# Designing a minibinder for molybdopterin-guanine dinucleotide biosynthesis protein B from Kurthia

Target: MGQHRRIVQVVGYQNSGKTTFVEKIIRAAVEKGLKVGAIKHHGHGGKPTSISGKDSTKHAAAGAQIAAVEGEGAVQIEWNPDVFELEKIVEVYDFLKMDWIVIEGYKQATYDKVVLLKERQDAALLELSNVILAVYWPEFPEEIIREHRSIRLEDADDAINRLVEKEGGSHAKI

Starting binder: MADLTRDEAKRALLDFLDRNGIGFEQLEAFIEGDGVRLRLSPEPRNVSDEIIREFKEAFAAFLARFFSEDRR

Predicted starting complex, target first:
């Protein structure tokens, strides 16, 4: 049985501000004492740069291999499952008691989504499942998003703070 | 090696973290193809190297047991 936590995807095309928006969510949640798990997708098709550079190539043939390396106050673990599923990372974060899970990209997944709209062509992202908020750049035509829950990019910080609060009004008293 | 259930493996990991006062403010996962790189920054940041090494062993064992796809 899953924990009660928040999962939000941040979706947008190249240079739409996805990474910055994800980082702002993380920062806002951590500042409120919440534990945050981030899931980021490197989309350019190559293997990730290994921490040691040599380990990922040797371990790819082994499948679900797990290697751990430490450095600079962090632990990095390379995990190569036989079959990758996004939901498995979510389960790990649930076990580690994350309050918020922020997923960068993964348009095909069905979690709640914030979509970042920069150019007119980005309007296609409004057709994705479970879009809860559109954040648009000044260049994006406002007439397209008039019927959607949306905010301007310059107002994103306020929207992020509201997204992170979640408690339905009781937070003002404390 | 002990033949732990999923719930036993989860509880053992959580007990280890609690016993050693280890938590995580932020976790990151980088996904490329079929590979995952997890970055875990333990709190407090003064956790000893030997406890970090034990954590790596315990967490790897947890992942291996939990995601072995044994449904029975």
């Amino acid at each position: 049985m899953g924990q009660h936590r928040r999962i939000v995807q941040v979706v947008g095309y190249q240079n739409s501000g996805k990474t910055t928006f994800v980082e702002k969510i993380i920062r806002a949640a951590v500042e409120k004492g919440l534990k945050v798990g981030a899931i980021k997708h490197h989309g350019h098709g190559g293997k990730p740069t290994s921490i040691s550079g040599k380990d990922s190539t040797k371990h790819a043939a082994a499948g679900a291999q797990i290697a751990a390396v430490e450095g600079e106050g962090a632990v990095q673990i390379e995990w190569n499952p036989d079959v990758f599923e996004l939901e498995k990372i979510v389960e790990v974060y649930d076990f580690l008691k994350m309050d918020w899970i922020v997923i960068e990209g993964y348009k095909q997944a069905t979690y709640d989504k914030v979509v970042l709209l920069k150019e007119r062509q980005d309007a296609a992202l409004l057709e994705l499942s479970n879009v809860i908020l559109a954040v648009y750049w000044p260049e994006f035509p406002e007439e397209i998003i008039r019927e959607h829950r949306s905010i301007r990019l310059e107002d994103a910080d306020d929207a992020i703070n509201r997204l992170v609060e979640k408690e339905g009004g009781s937070h003002a008293k404390i | 090696m002990a033949d732990l259930t999923r719930d036993e493996a989860k509880r053992a990991l959580l007990d280890f973290l609690d016993r050693n006062g280890i938590g995580f403010e932020q976790l990151e996962a980088f996904i490329e193809g079929d590979g995952v790189r997890l970055r875990l920054s333990p709190e407090p940041r003064n956790v000893s190297d030997e406890i970090i090494r034990e954590f790596k062993e315990a967490f790897a064992a947890f992942l291996a047991r939990f995601f072995s796809e044994d449904r029975r």

Every structure here, and every gain, loss or tie, is computed rather than measured.

## Mutant 1

Q: Binder Ala29 pairs with the target's backbone and touches its Ile89; Lys56 rests on target Ala68 and Val75. Does A29L+K56H leave predicted binding better or worse than the starting design's?

A: Neither; it looks about equal. Leu29 keeps the pairing and trades Ile89 for target Tyr93, while His56 retains only Val75. The starting design remains the incumbent.

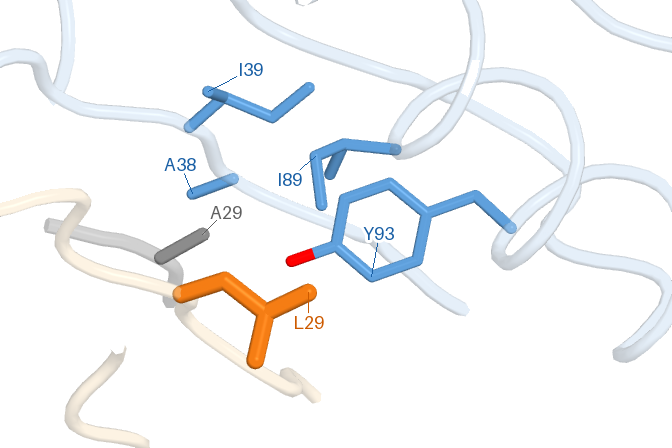
A29L beside target Ile89 and Tyr93, with the old side chain gray, the new one orange and target residues blue. Only one of the repeated predictions is pictured each time, with dashes for its possible hydrogen bonds; the description keeps to bonds found in a majority of the models.

## Mutant 2

Q: Binder Gln26 touches target Ile26, and Leu27 nestles against target Tyr93, Leu96 and Met98. What is the expected outcome of Q26M+L27E?

A: Probably much diminished binding, with no reliable placement on the target. Putting a charged glutamate into that greasy patch is the likelier cause.

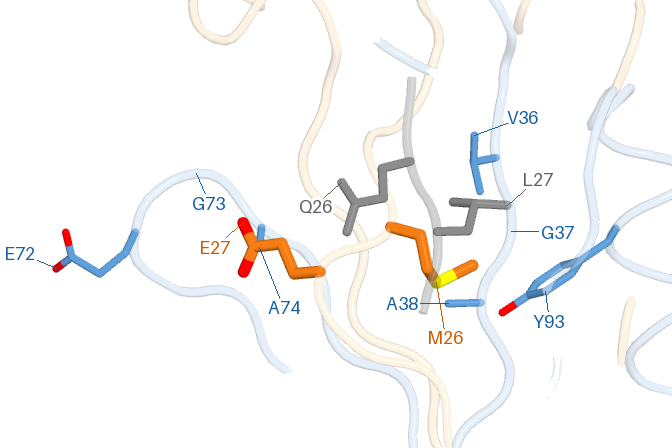
Q26M+L27E, with target Val36, Ala38 and Tyr93.

## Mutant 3

Q: Binder Asp34, in a loop, and Gly35, on the second strand, only graze the target around Trp79 and Asn80. Following D34E+G35H, how does the binder compare with the incumbent?

A: It is predicted to bind better and becomes the incumbent. Glu34 contacts target Phe84 and hydrogen-bonds to its backbone; His35 lies against target Glu78 and Asn80, hydrogen-bonding to Glu78. Both longer side chains seem to reach previously underused surface.

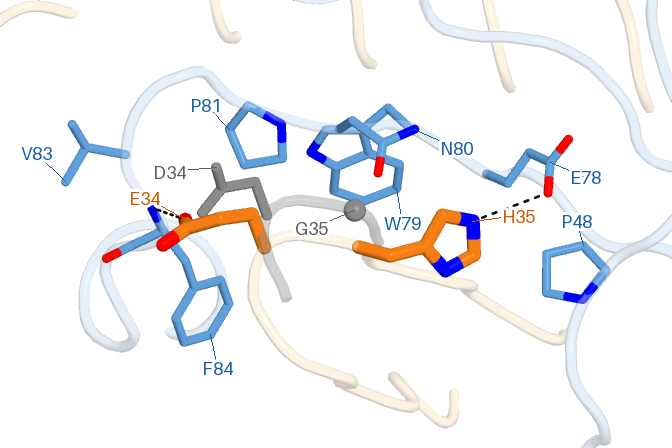
D34E+G35H, with target Glu78, Asn80 and Phe84.

## Mutant 4

Q: Binder Ile31 touches target Phe84, Arg37 hydrogen-bonds to target Gln76 and the Lys47 backbone, and Leu63 meets target Ile66, Ile77, Trp79 and Val92. Claim: I31F+R37Q+L63V and the incumbent bind about equally. True or false?

A: False; predicted binding is far worse, and no convincing complex forms. Crowding at 31, lost reach at 37 or a cavity at 63 could each contribute.

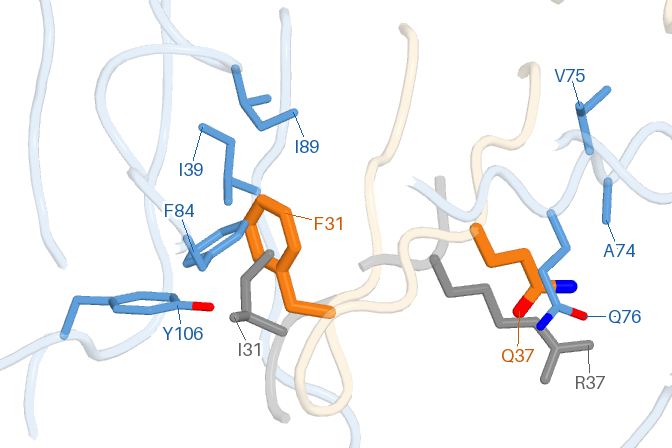
I31F+R37Q, with target Ile39, Gln76 and Phe84.

## Mutant 5

Q: On the binder's second helix, Phe55 covers target Val75, and Phe66 covers target Glu91, Val92 and Phe95. Is F55R+F66K expected to hold the target more or less tightly than the incumbent does?

A: Far less tightly, the prediction says, with no dependable binding position. Flexible, charged chains probably substitute poorly for rings on this largely nonpolar surface.

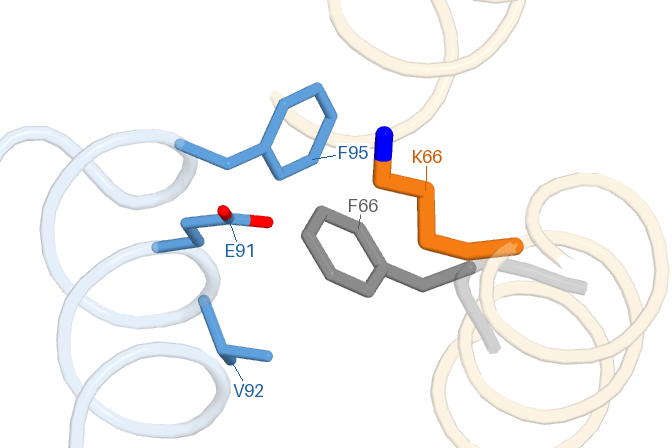
F66K, with target Glu91, Val92 and Phe95.

## Mutant 6

Q: Binder Ala29 now touches target Ile39, while Leu38 pairs with target Ile77 and leans on Trp79 and Tyr93. What should we expect from A29L+L38F?

A: Probably much weaker binding; the model cannot settle on a complex. A29L was tolerated in mutant 1, so suspicion falls on the bulky Phe38, though the two enlargements might crowd each other.

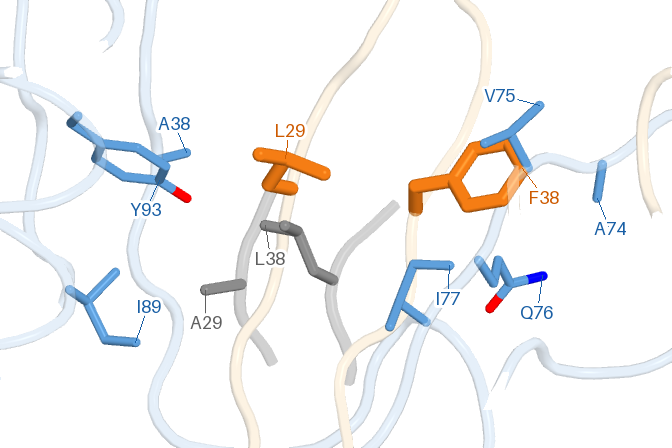
A29L+L38F, with target Ile77, Ile89 and Tyr93.

## Mutant 7

Q: Binder Leu38 and Phe66 lie against the target's aromatic Trp79 and Phe95, respectively. After L38R+F66Q, how does the binder compare?

A: It is predicted to bind far worse, without a trustworthy docking position. Burying arginine at 38 is plausibly costly, and glutamine gives up the ring at 66.

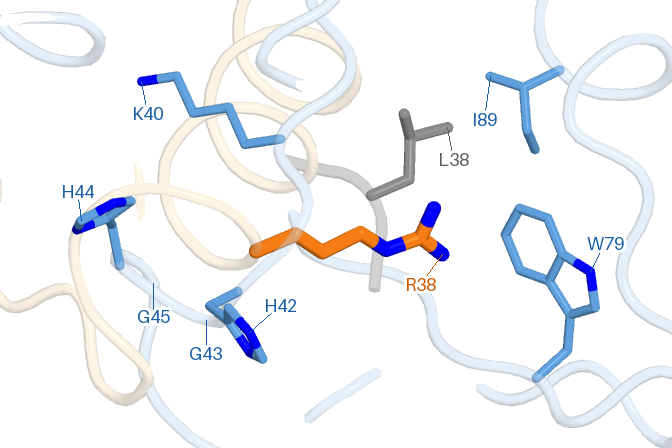
L38R, with target Trp79 and Ile89.

## Mutant 8

Q: Binder Glu28 forms a salt bridge with target Lys40 but sits near the target's like-charged Glu23. Binder Val36 touches target Trp79, Pro81 and Phe84. Claim: E28F+V36I binds about as well as the incumbent. True or false?

A: False; the mutant is predicted to bind better, and both substitutions carry forward. Phe28 settles on target Ile26 and Ala38, and Ile36 additionally reaches target Ile89. Added nonpolar contact and relief of repulsion apparently outweigh the lost salt bridge.

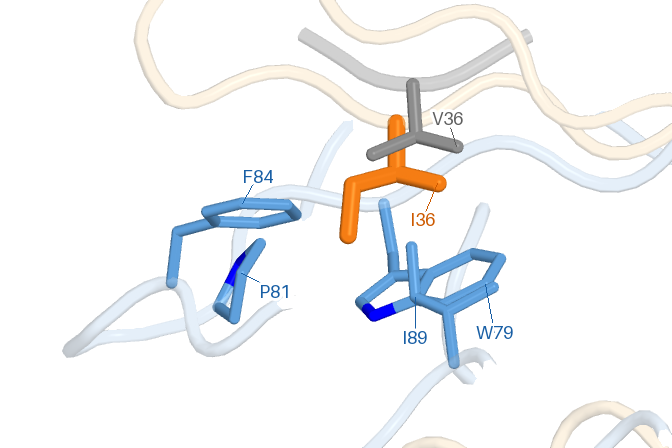
V36I, with target Trp79, Pro81, Phe84 and Ile89.

## Mutant 9

Q: Binder Ile36 reaches target Ile89, and Phe62 rests on target Phe95. Is I36V+F62W better or worse than the incumbent?

A: Neither; predicted binding is about equal, so the incumbent stays. Val36 loses Ile89 while Trp62 gains target Val92, and the two effects may cancel.

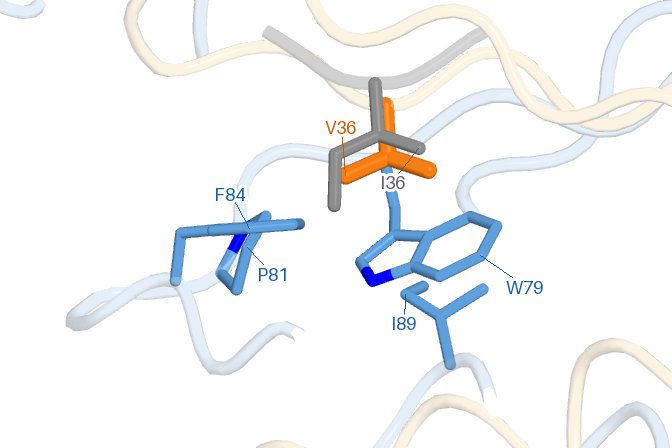
I36V, with target Trp79, Phe84 and Ile89.

## Mutant 10

Q: Binder Gln26 touches target Val30; Leu27 meets target Tyr93, Leu96 and Met98; Phe66 lies on target Lys88, Glu91 and Val92. What is the expected outcome of Q26M+L27I+F66H?

A: Probably improved binding, making this the incumbent. Met26 makes little contact, and Ile27 keeps leucine's partners. His66 loses Val92 but adds hydrogen bonds to Glu91 and the Lys88 backbone. A ring that can hydrogen-bond may suit this charged rim, though no substitution is tested alone.

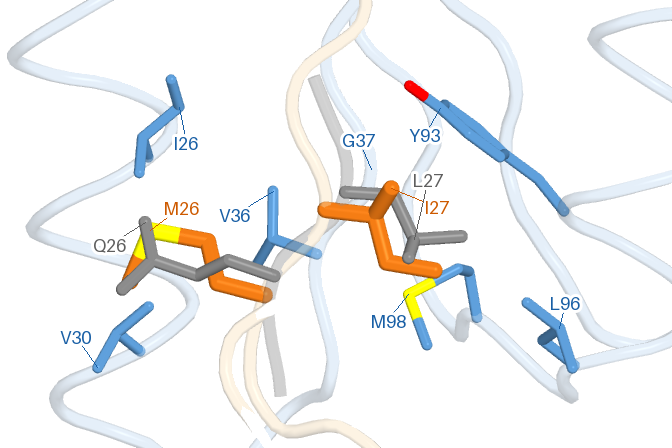
Q26M+L27I, with target Val30, Tyr93, Leu96 and Met98.

## Mutant 11

Q: Binder Phe30 lies on target Lys40, Glu34 hydrogen-bonds through its backbone to target Asn80, and Arg39 touches target Ala74. Following F30L+E34H+R39T, how does the binder compare?

A: It is predicted to bind comparably and is not kept. Leu30 adds target Ile51 and Thr39 hydrogen-bonds to target Gln76, but His34 only brushes the target. Gains and losses seem to balance.

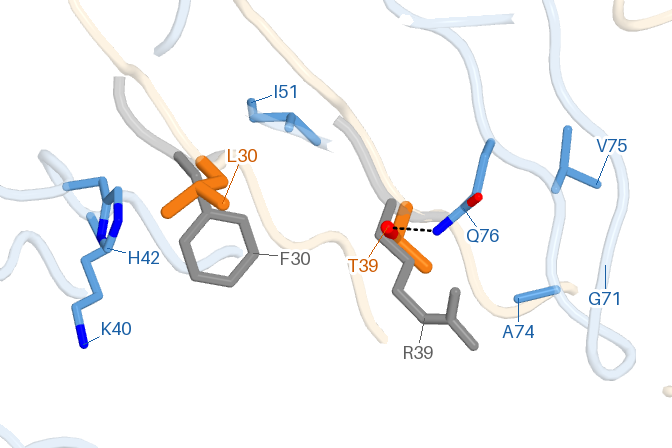
F30L+R39T, with target Lys40, Ile51 and Gln76.

## Mutant 12

Q: Binder Phe24 touches target Leu96, and Ile36 sits against target Trp79, Pro81 and Phe84. Claim: F24L+I36V and the incumbent bind about equally. True or false?

A: False; predicted binding is worse. Both smaller residues keep their partners, so their own contacts do not explain the drop. Elsewhere, the binder loses contacts with target Ile89 and Val83, perhaps reflecting a looser fit.

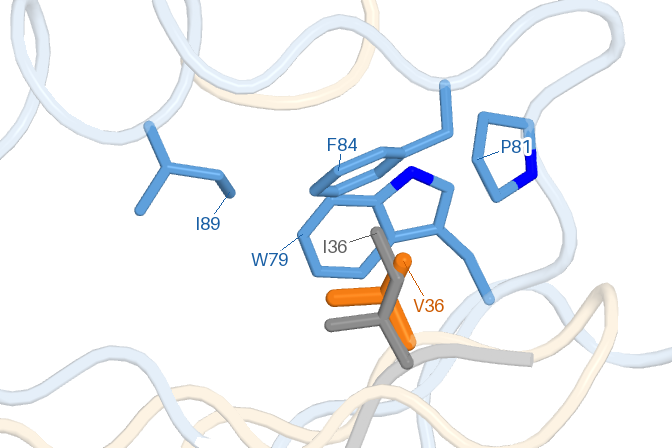
I36V, with target Trp79, Pro81 and Phe84.

## Mutant 13

Q: Binder Leu40 pairs backbones with target Val75, Asp49 sits near the target's like-charged Glu70, and Phe62 covers target Val92 and Phe95. Does L40P+D49G+F62H help or hurt?

A: It hurts predicted binding greatly, leaving no credible complex. Proline lacks the amide hydrogen used in strand pairing, glycine can loosen a helix, and histidine is more polar than phenylalanine. Any could be responsible.

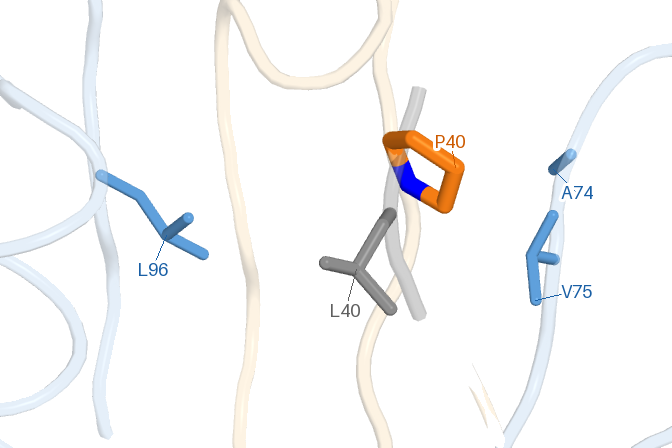
L40P, with target Ala74 and Val75.

## Mutant 14

Q: Binder Phe30 rests on target Lys40, and Glu69, in the tail, touches target Val83. What is expected of F30E+E69K?

A: Probably unchanged binding, so the incumbent stands. Glu30 shifts to target His42, and Lys69 still touches Val83. Neither position appears to need a particular charge.

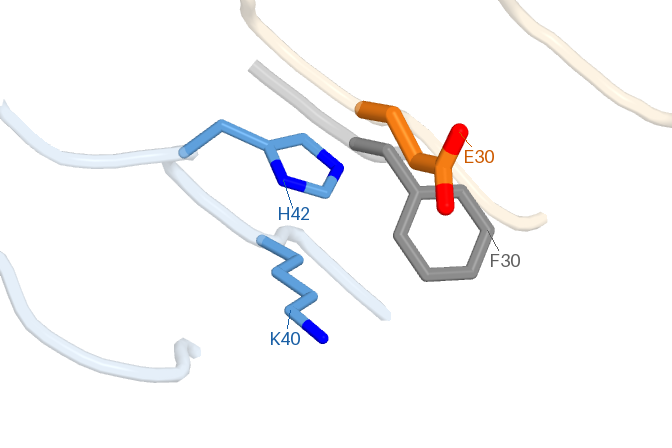
F30E, with target Lys40 and His42.

## Mutant 15

Q: Binder Ile31 touches target His41, Phe84 and Ile89, while Glu32 touches target His42 and Pro48. With I31V+E32D, how does the binder compare?

A: It binds comparably in the prediction and is set aside. Val31 keeps Phe84, and Asp32 keeps His42. The backbone bonds from 31 to target Lys40 and His42 survive, which may make the trimming affordable.

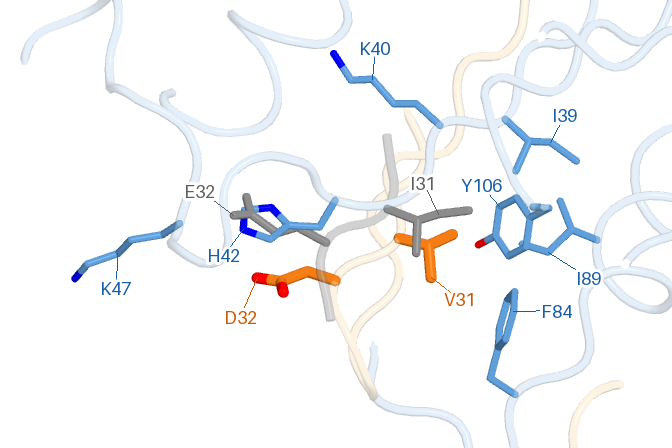
I31V+E32D, with target Lys40, His42, Phe84 and Ile89.

## Mutant 16

Q: Binder Glu32 meets target His42 and Pro48, whereas Pro44, in a loop, has no lasting target contact. Claim: E32D+P44K ties with the incumbent. True or false?

A: True; predicted binding is about equal, and nothing carries forward. Asp32 again keeps His42, and Lys44 finds no regular partner. A new salt bridge from binder Glu43 to target Lys35 brings no evident benefit.

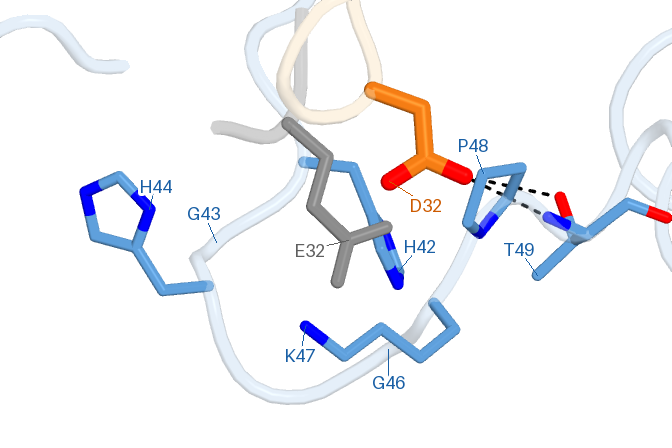
E32D, with target His42 and Pro48.

## Mutant 17

Q: Binder Phe30 contacts target Lys40, and Phe62 contacts target Val92 and Phe95. Does F30E+F62Y leave the binder better or worse off?

A: Neither; modelled binding is about equal, and the incumbent remains. Glu30 again moves to target His42. Tyr62 keeps both partners, presumably because it preserves the ring.

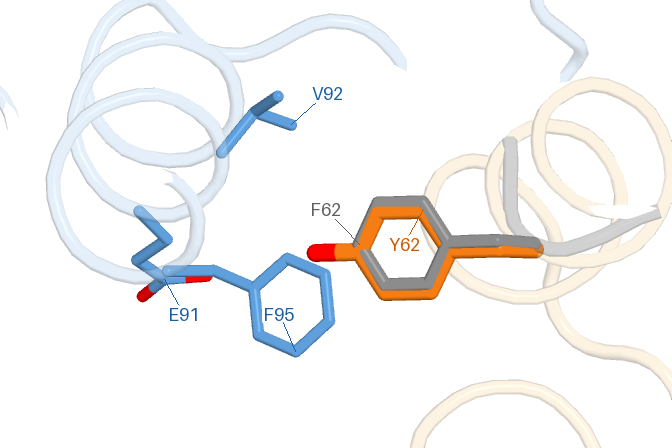
F62Y, with target Glu91, Val92 and Phe95.

## What this target wants

The best design is mutant 10, which carries Q26M+L27I+E28F+D34E+G35H+V36I+F66H and is predicted to bind far better than the starting design.

Final binder: MADLTRDEAKRALLDFLDRNGIGFEMIFAFIEGEHIRLRLSPEPRNVSDEIIREFKEAFAAFLARHFSEDRR

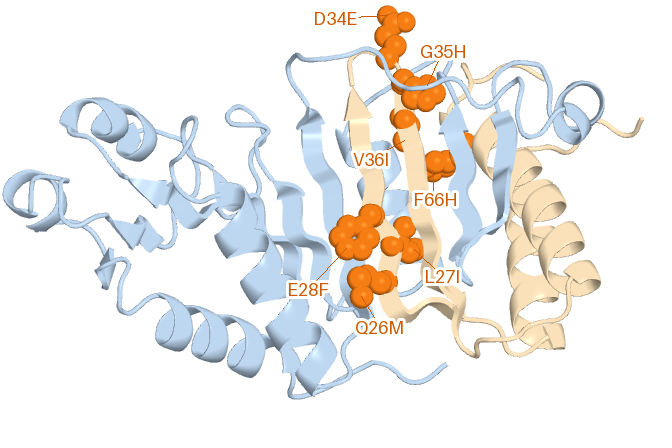
The final complex, with the target pale blue, the binder pale orange and side chains that differ from the start as orange spheres.

The predictions favor two binder strands with intact backbone pairing: 25, 27, 29 and 31 against target Val36 through His42, and 36, 38 and 40 against target Trp79, Ile77 and Val75.

On those strands they favor nonpolar side chains of fitting size: leucine or isoleucine at 27, isoleucine or valine at 31, isoleucine at 36, and leucine at 38 and 40. Phenylalanine suits 24 and 28. On the binder's second helix, Phe59, a large aromatic at 62, Leu63 and Phe67 cover the surface around target Trp79, Val92 and Phe95. At the polar edges, the favored designs have histidine at 35 and 66, hydrogen-bonding to target Glu78 and Glu91. Binder positions 30, 32, 44 and 69 look forgiving.

Because substitutions came in groups, the warnings are inferences. The predictions argue against charge at 27, 38 or 55, a bulky ring at 31 or 38, proline at 40, lysine or glutamine at 66, and shrinking 24 and 36 together.